# Fitting a nanobody to the loops of a fig lectin

The surface this nanobody covers is a patch of loops on a jacalin-type lectin domain-containing protein from Ficus carica. Prolines and other nonpolar residues make up much of it, with a few polar side chains among them.

Target sequence: MLLVAPWDDGSHNEVQQINISYSTNVEHGAIASIQAIYNDAAGPVHGTTPPGFQTVTIPLQSEHIKKVSGYTGDSPLAPGFTVVRSLKFETDKQTYGPYGVQIGNQSINYEVKSGSRLVGFKGTSGILLHDIAVHIGGA

Starting nanobody: QVQLAESGGGLVQPGGSLRLSCSASGGIDGLYATGWYRQAPGKQRELVASILNWGDDYTNYADSVKGRFTISRDNVEKRVYLEMNNLKPEDTAVYYCNAVDEYGRYWGQGTQVTVSS

Every structure here is predicted, and every verdict on binding is computed from those models rather than measured. Numbering runs sequentially along each chain, without an antibody scheme.

At the start, the binder's CDR1 rests against target H28, P51, F53 and L77, while CDR2 reaches target L2, P50, P51 and I127. CDR3 meets target N25, H28, P76 and L77, and the framework covers target P79 and F81. Each design is compared with its parent, the best design so far.

## Y32L and V100I

What happens with a smaller side chain in CDR1 and a larger one in CDR3?

Result: The pair is expected to help, and this design becomes the parent. Binder L32 keeps target P51 and L77 but gives up tyrosine's contacts with H28 and F53 and its hydrogen bond to the P51 backbone. Binder I100, like valine, meets target H28, P76 and L77. It may fill that space better, though neither substitution is tested alone.

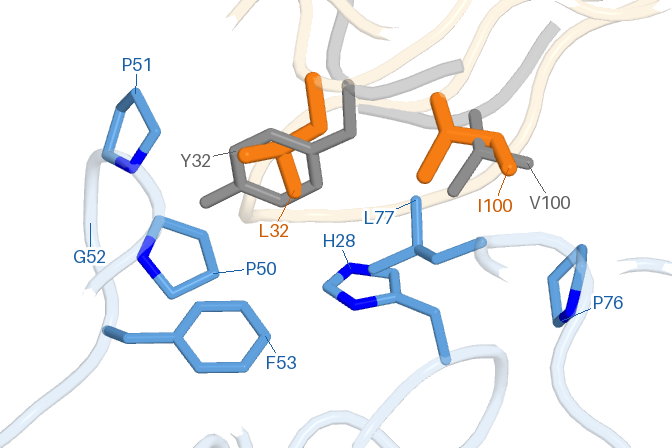
Y32L and V100I near target H28, P51 and L77, with old side chains gray, new ones orange and target residues blue. Dashes in these pictures mark polar contacts in a single prediction; the discussion ignores those that don't recur across predictions.

## L32F, W54F, E102N and R105Q

How do phenylalanines in CDR1 and CDR2 combine with neutral amides in CDR3?

Result: A much weaker binder is expected, with no reliable placement on the target. In the parent, binder W54 hydrogen-bonds to target T48 and lies against P50, P51, L77 and I127. Phenylalanine cannot make that bond, one possible cause among several.

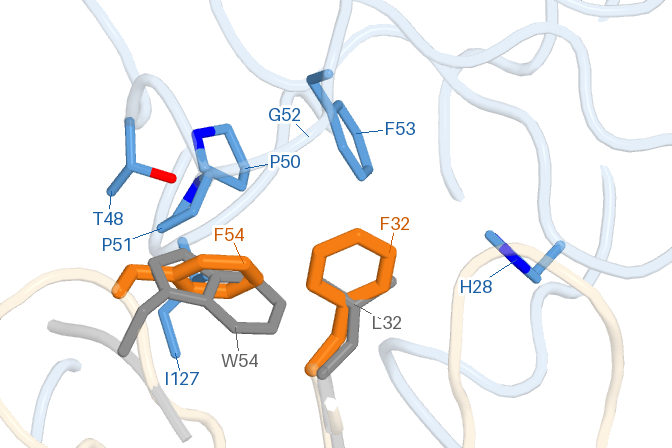
W54F and L32F beside target T48, P50, P51 and I127.

## L32I, W54I, Y58L and D101N

What if CDR2 trades rings for aliphatic chains, alongside subtler changes in the other loops?

Result: This is expected to hurt badly, and the binding position becomes uncertain. Binder W54 and Y58 both cover target I127 in the parent, and smaller replacements may leave it exposed, although the other substitutions could contribute.

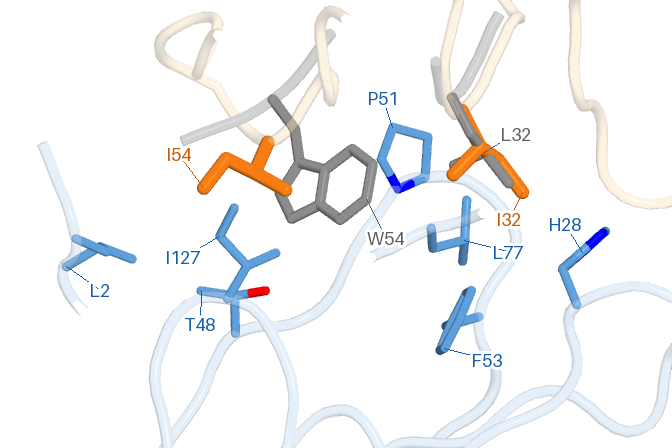
W54I and L32I with target T48, P51, L77 and I127.

## L32E and L52I

What does a charge in CDR1 do, paired with a leucine isomer in CDR2?

Result: Far weaker binding is expected, and no dependable complex emerges. The parent's L32 touches target P51 and L77, nonpolar partners that probably suit a carboxylate poorly. The change at binder 52, next to target I127, may also matter.

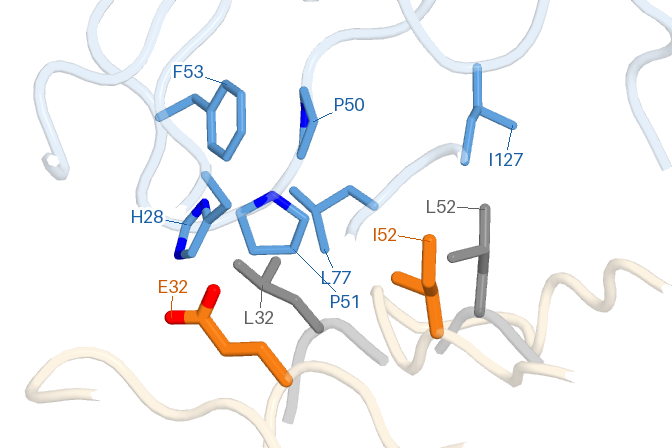
L32E and L52I near target P51, L77 and I127.

## L32I

Does it matter where this CDR1 side chain branches?

Result: Isoleucine is expected to hurt. It keeps target L77 but loses P51, while binder W54 loses its hydrogen bond to target T48 and its contact with L77. Both isomers are hydrophobic, so shape is the likely cause.

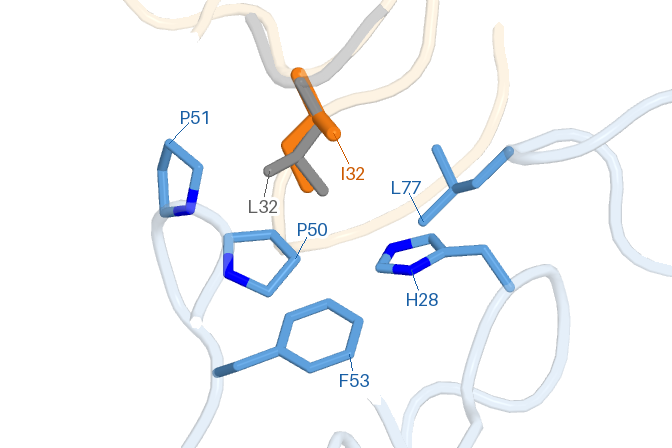
L32I among target H28, P51, F53 and L77.

## D56A and I100W

What follows when CDR2 drops a charge and CDR3 takes a bulky ring?

Result: Expected binding is about the same, so the parent stays. Binder 56 hardly meets the target either way. Binder W100 only grazes target H28 and L77, where isoleucine packed, and contacts with target P79 and I127 are lost elsewhere. New hydrogen bonds from binder E102 to target S23 and H28 may compensate.

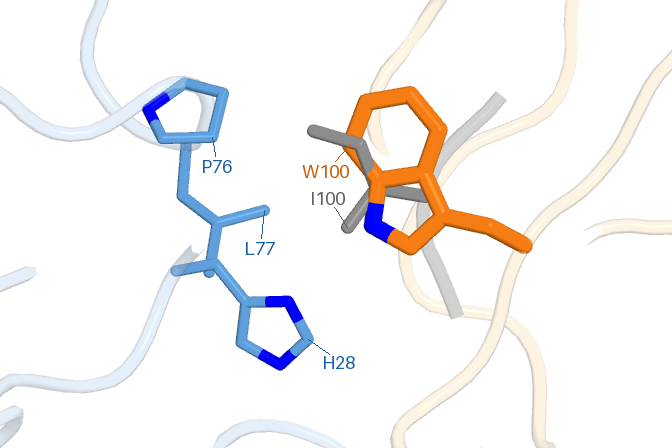
I100W beside target H28, P76 and L77.

## G55M, D101N, Y103F and R105H

How does a methionine in CDR2 fare with a reworked CDR3?

Result: The set is expected neither to help nor to hurt, and is not kept. Binder M55 reaches target I127, and binder H105 retains target P76 while adding E27 and a hydrogen bond to H28. Perhaps offsetting this, hydrogen bonds disappear between binder 101 and target H28 and between binder W54 and target T48.

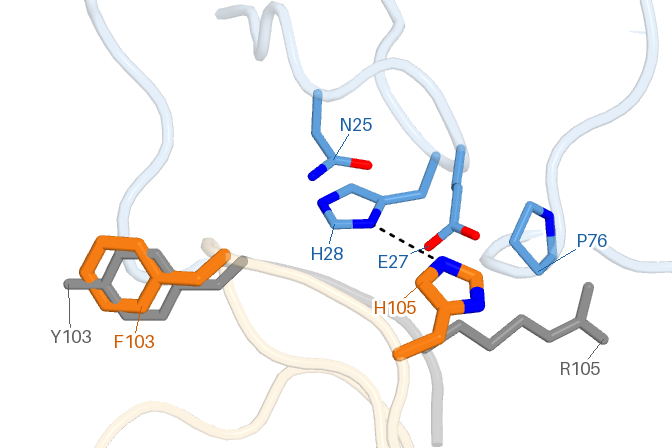
R105H and Y103F with target N25, E27, H28 and P76.

## L32F and G104N

What if CDR1 gains a ring and a CDR3 glycine gains a side chain?

Result: The design is expected to be a far weaker binder and cannot be placed with confidence. Phenylalanine may fit differently against target P51 and L77, or asparagine may crowd target N25 and H28, which the glycine just brushes.

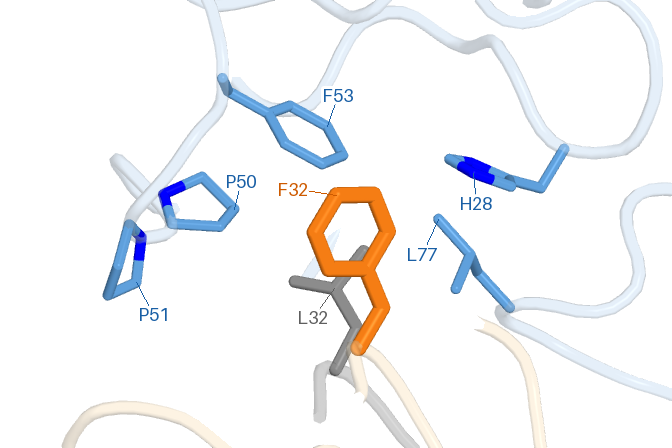
L32F near target H28, P51, F53 and L77.

## L32F, S50G, I100N and R105S

How does that ring fare with glycine in CDR2 and small polar residues in CDR3?

Result: Together they are expected to hurt greatly, leaving no trustworthy model of the contacts. The parent's I100 and R105 both lean on target P76, and their replacements plausibly offer it too little nonpolar surface, though the cause is not isolated.

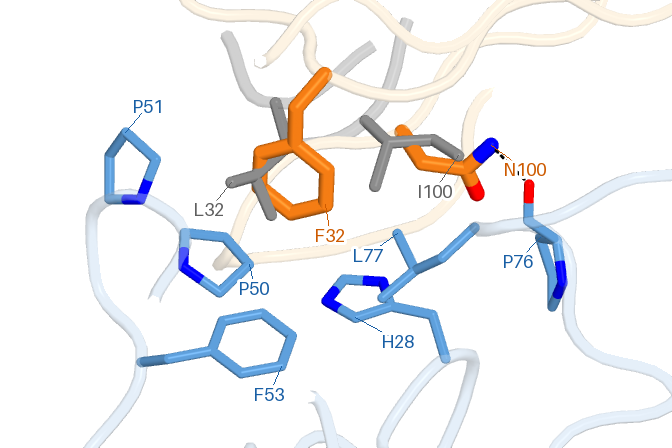
L32F and I100N beside target H28, P51, P76 and L77.

## G55A

What is an added methyl group worth in CDR2?

Result: No real change in binding is expected, and glycine stays. Alanine skims target L2, as glycine does, and also I127, apparently too lightly to matter.

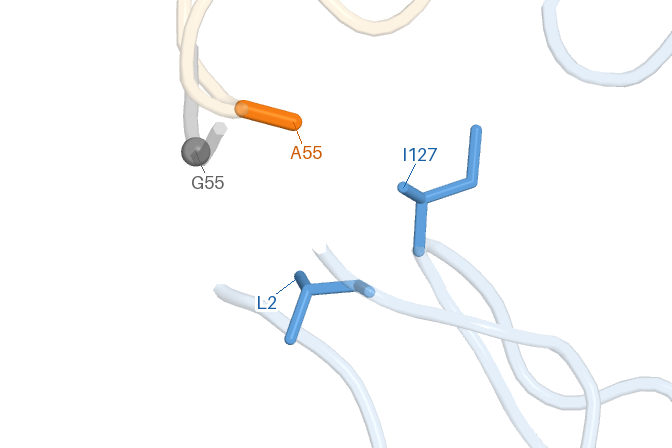
G55A with target L2 and I127.

## Y103R

What happens when a CDR3 aromatic becomes positively charged?

Result: This design is expected to match the parent, which is retained. Binder 103 hydrogen-bonds to target N25 through its backbone in both, which probably explains the tolerance.

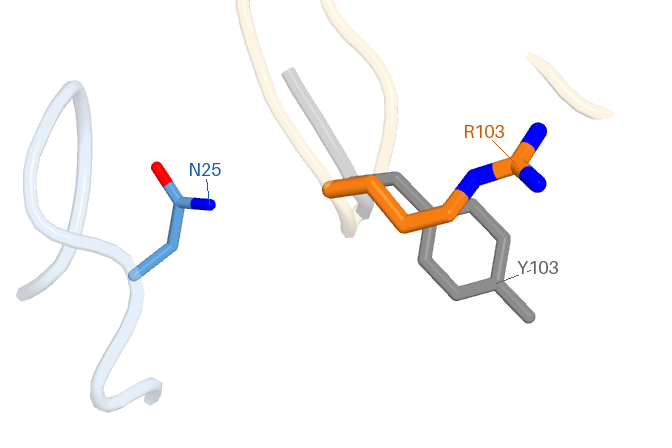
Y103R beside target N25.

## Y58F and E102D

What comes of removing a CDR2 hydroxyl and shortening a CDR3 acid?

Result: Expected binding holds level, and neither substitution is carried forward. Binder F58 still covers target I127, suggesting the hydroxyl is dispensable. Binder 102 exchanges contact with target G52 for a backbone hydrogen bond to N25.

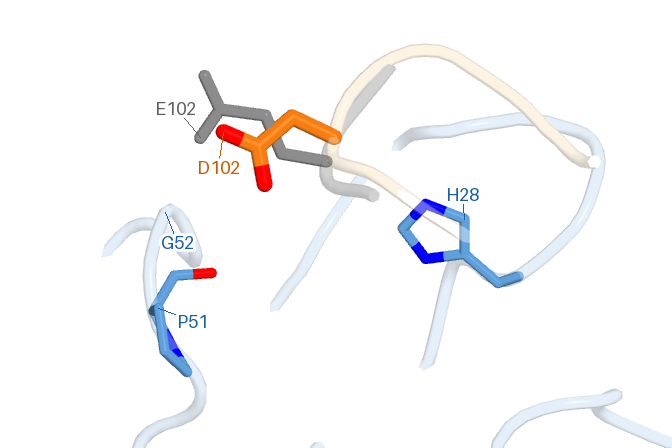
E102D near target H28, P51 and G52.

## L52V

What does a shorter hydrophobic side chain do in CDR2?

Result: Valine is expected to make a stronger binder, and it joins the parent. Both residues sit against target I127, so the contacts do not explain the gain.

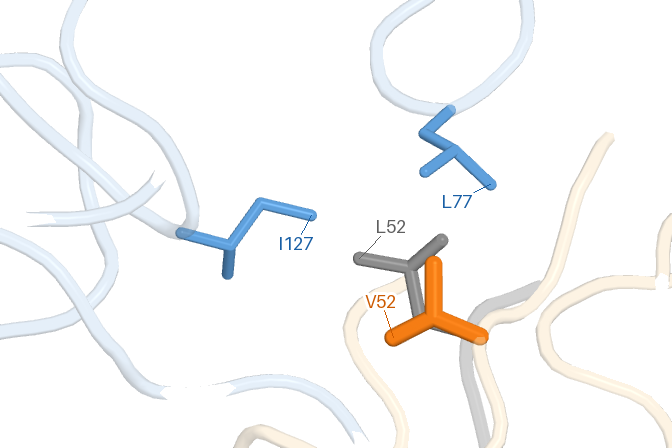
L52V with target L77 and I127.

## L32V, N53L, W54I and G104L

What if all three loops receive new aliphatic side chains?

Result: Binding is expected to be much weaker, with no convincing arrangement of the complex. Isoleucine cannot reproduce binder W54's hydrogen bond to target T48 and probably covers less of P50 and P51. Binder V32 also branches like the unfavorable I32, so the blame may be shared.

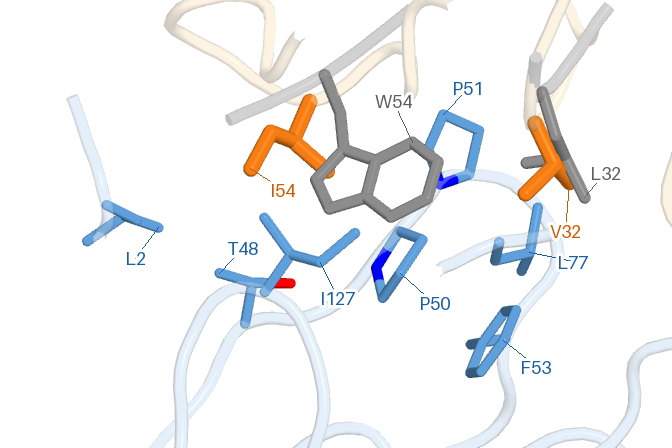
W54I and L32V among target T48, P50, P51 and L77.

## L32Y, D56P, Y58W and Y103F

How does tyrosine's return to CDR1 combine with a proline and two aromatic swaps?

Result: The combination is expected to help, and all four substitutions pass to the new parent. Binder Y32 meets target H28, F53 and L77, where leucine met P51. Binder W58 keeps target I127 and adds L3. Binder P56 makes no lasting contact, and binder F103 keeps its backbone bond to target N25 while binder E102 loses its own. Broader aromatic packing may explain the gain, but no single substitution can claim it.

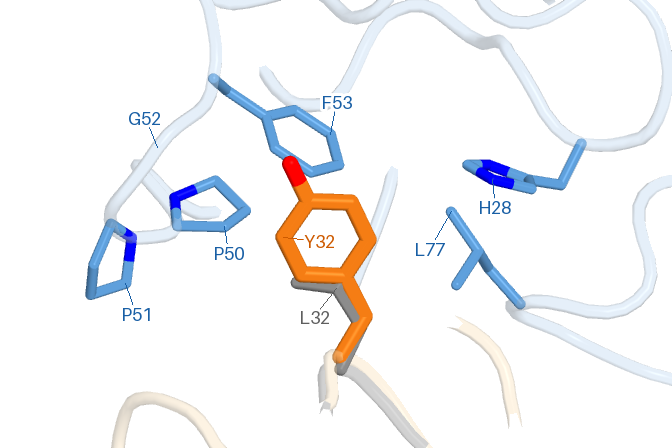
L32Y beside target H28, P51, F53 and L77.

## Y32N, W58Q, I100T and G104A

What do smaller polar residues in each loop do, together with an alanine in CDR3?

Result: They are expected to hurt severely, and the model gives no credible placement. The parent's Y32, W58 and I100 together cover nonpolar target L3, F53, P76, L77 and I127, and much of that packing is presumably lost.

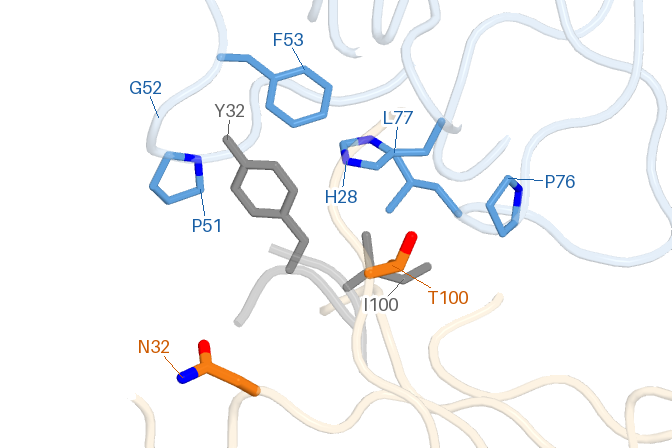
Y32N and I100T laid onto the parent's pose, near target H28, F53, P76 and L77.

## A33L

What happens when a small CDR1 residue grows?

Result: A much weaker binder is expected, so alanine stays. Leucine presses on target L77, which alanine only brushes. Packing on target T48 passes from binder W54 to W58, and binder E102 regains its backbone bond to target N25. The bulk may displace neighboring loops, but these contacts do not account for so large a loss.

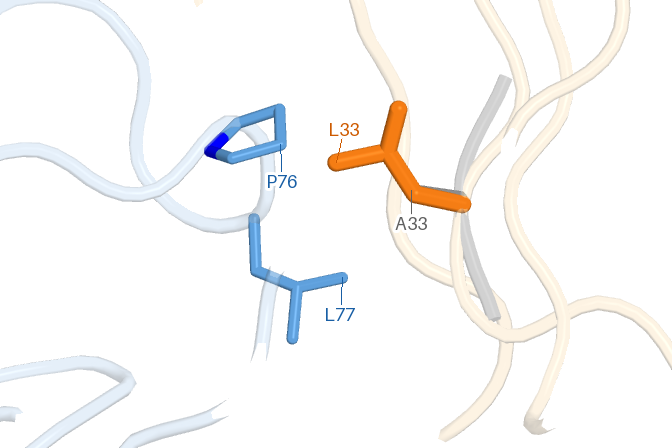
A33L with target P76 and L77.

## What this target wants from a binder

The best design carries L52V, D56P, Y58W, V100I and Y103F, with binder 32 back at its original tyrosine. It is expected to be a far stronger binder than the start, with moderate confidence in its predicted interface.

Final sequence: QVQLAESGGGLVQPGGSLRLSCSASGGIDGLYATGWYRQAPGKQRELVASIVNWGPDWTNYADSVKGRFTISRDNVEKRVYLEMNNLKPEDTAVYYCNAIDEFGRYWGQGTQVTVSS

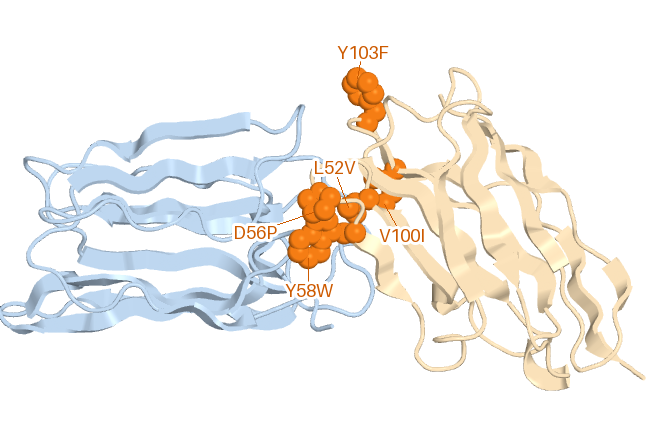
The final complex, with the target pale blue, the binder pale orange and side chains that differ from the start as orange spheres.

The predictions favor aromatic and aliphatic side chains over these loops. Binder Y32 and I100 share target H28 and L77, binder W54 covers target P50 and P51 while hydrogen-bonding to T48, and binder V52 and W58 meet target I127. Among the retained substitutions, only L52V shows a predicted benefit on its own.

Around this core, binder L47 and N60 hold target P79, and binder R105 rests on target P76. The backbones of binder D101 and F103 bond to target H28 and N25, respectively, and side chains at binder 55 and 103 can vary with little predicted effect.

The predictions argue against isoleucine at binder 32 and leucine at 33. Less directly, since the evidence comes from combined substitutions, they disfavor phenylalanine at binder 32, replacing W54 or G104, and putting small polar or charged residues where the binder meets the target's prolines and leucines.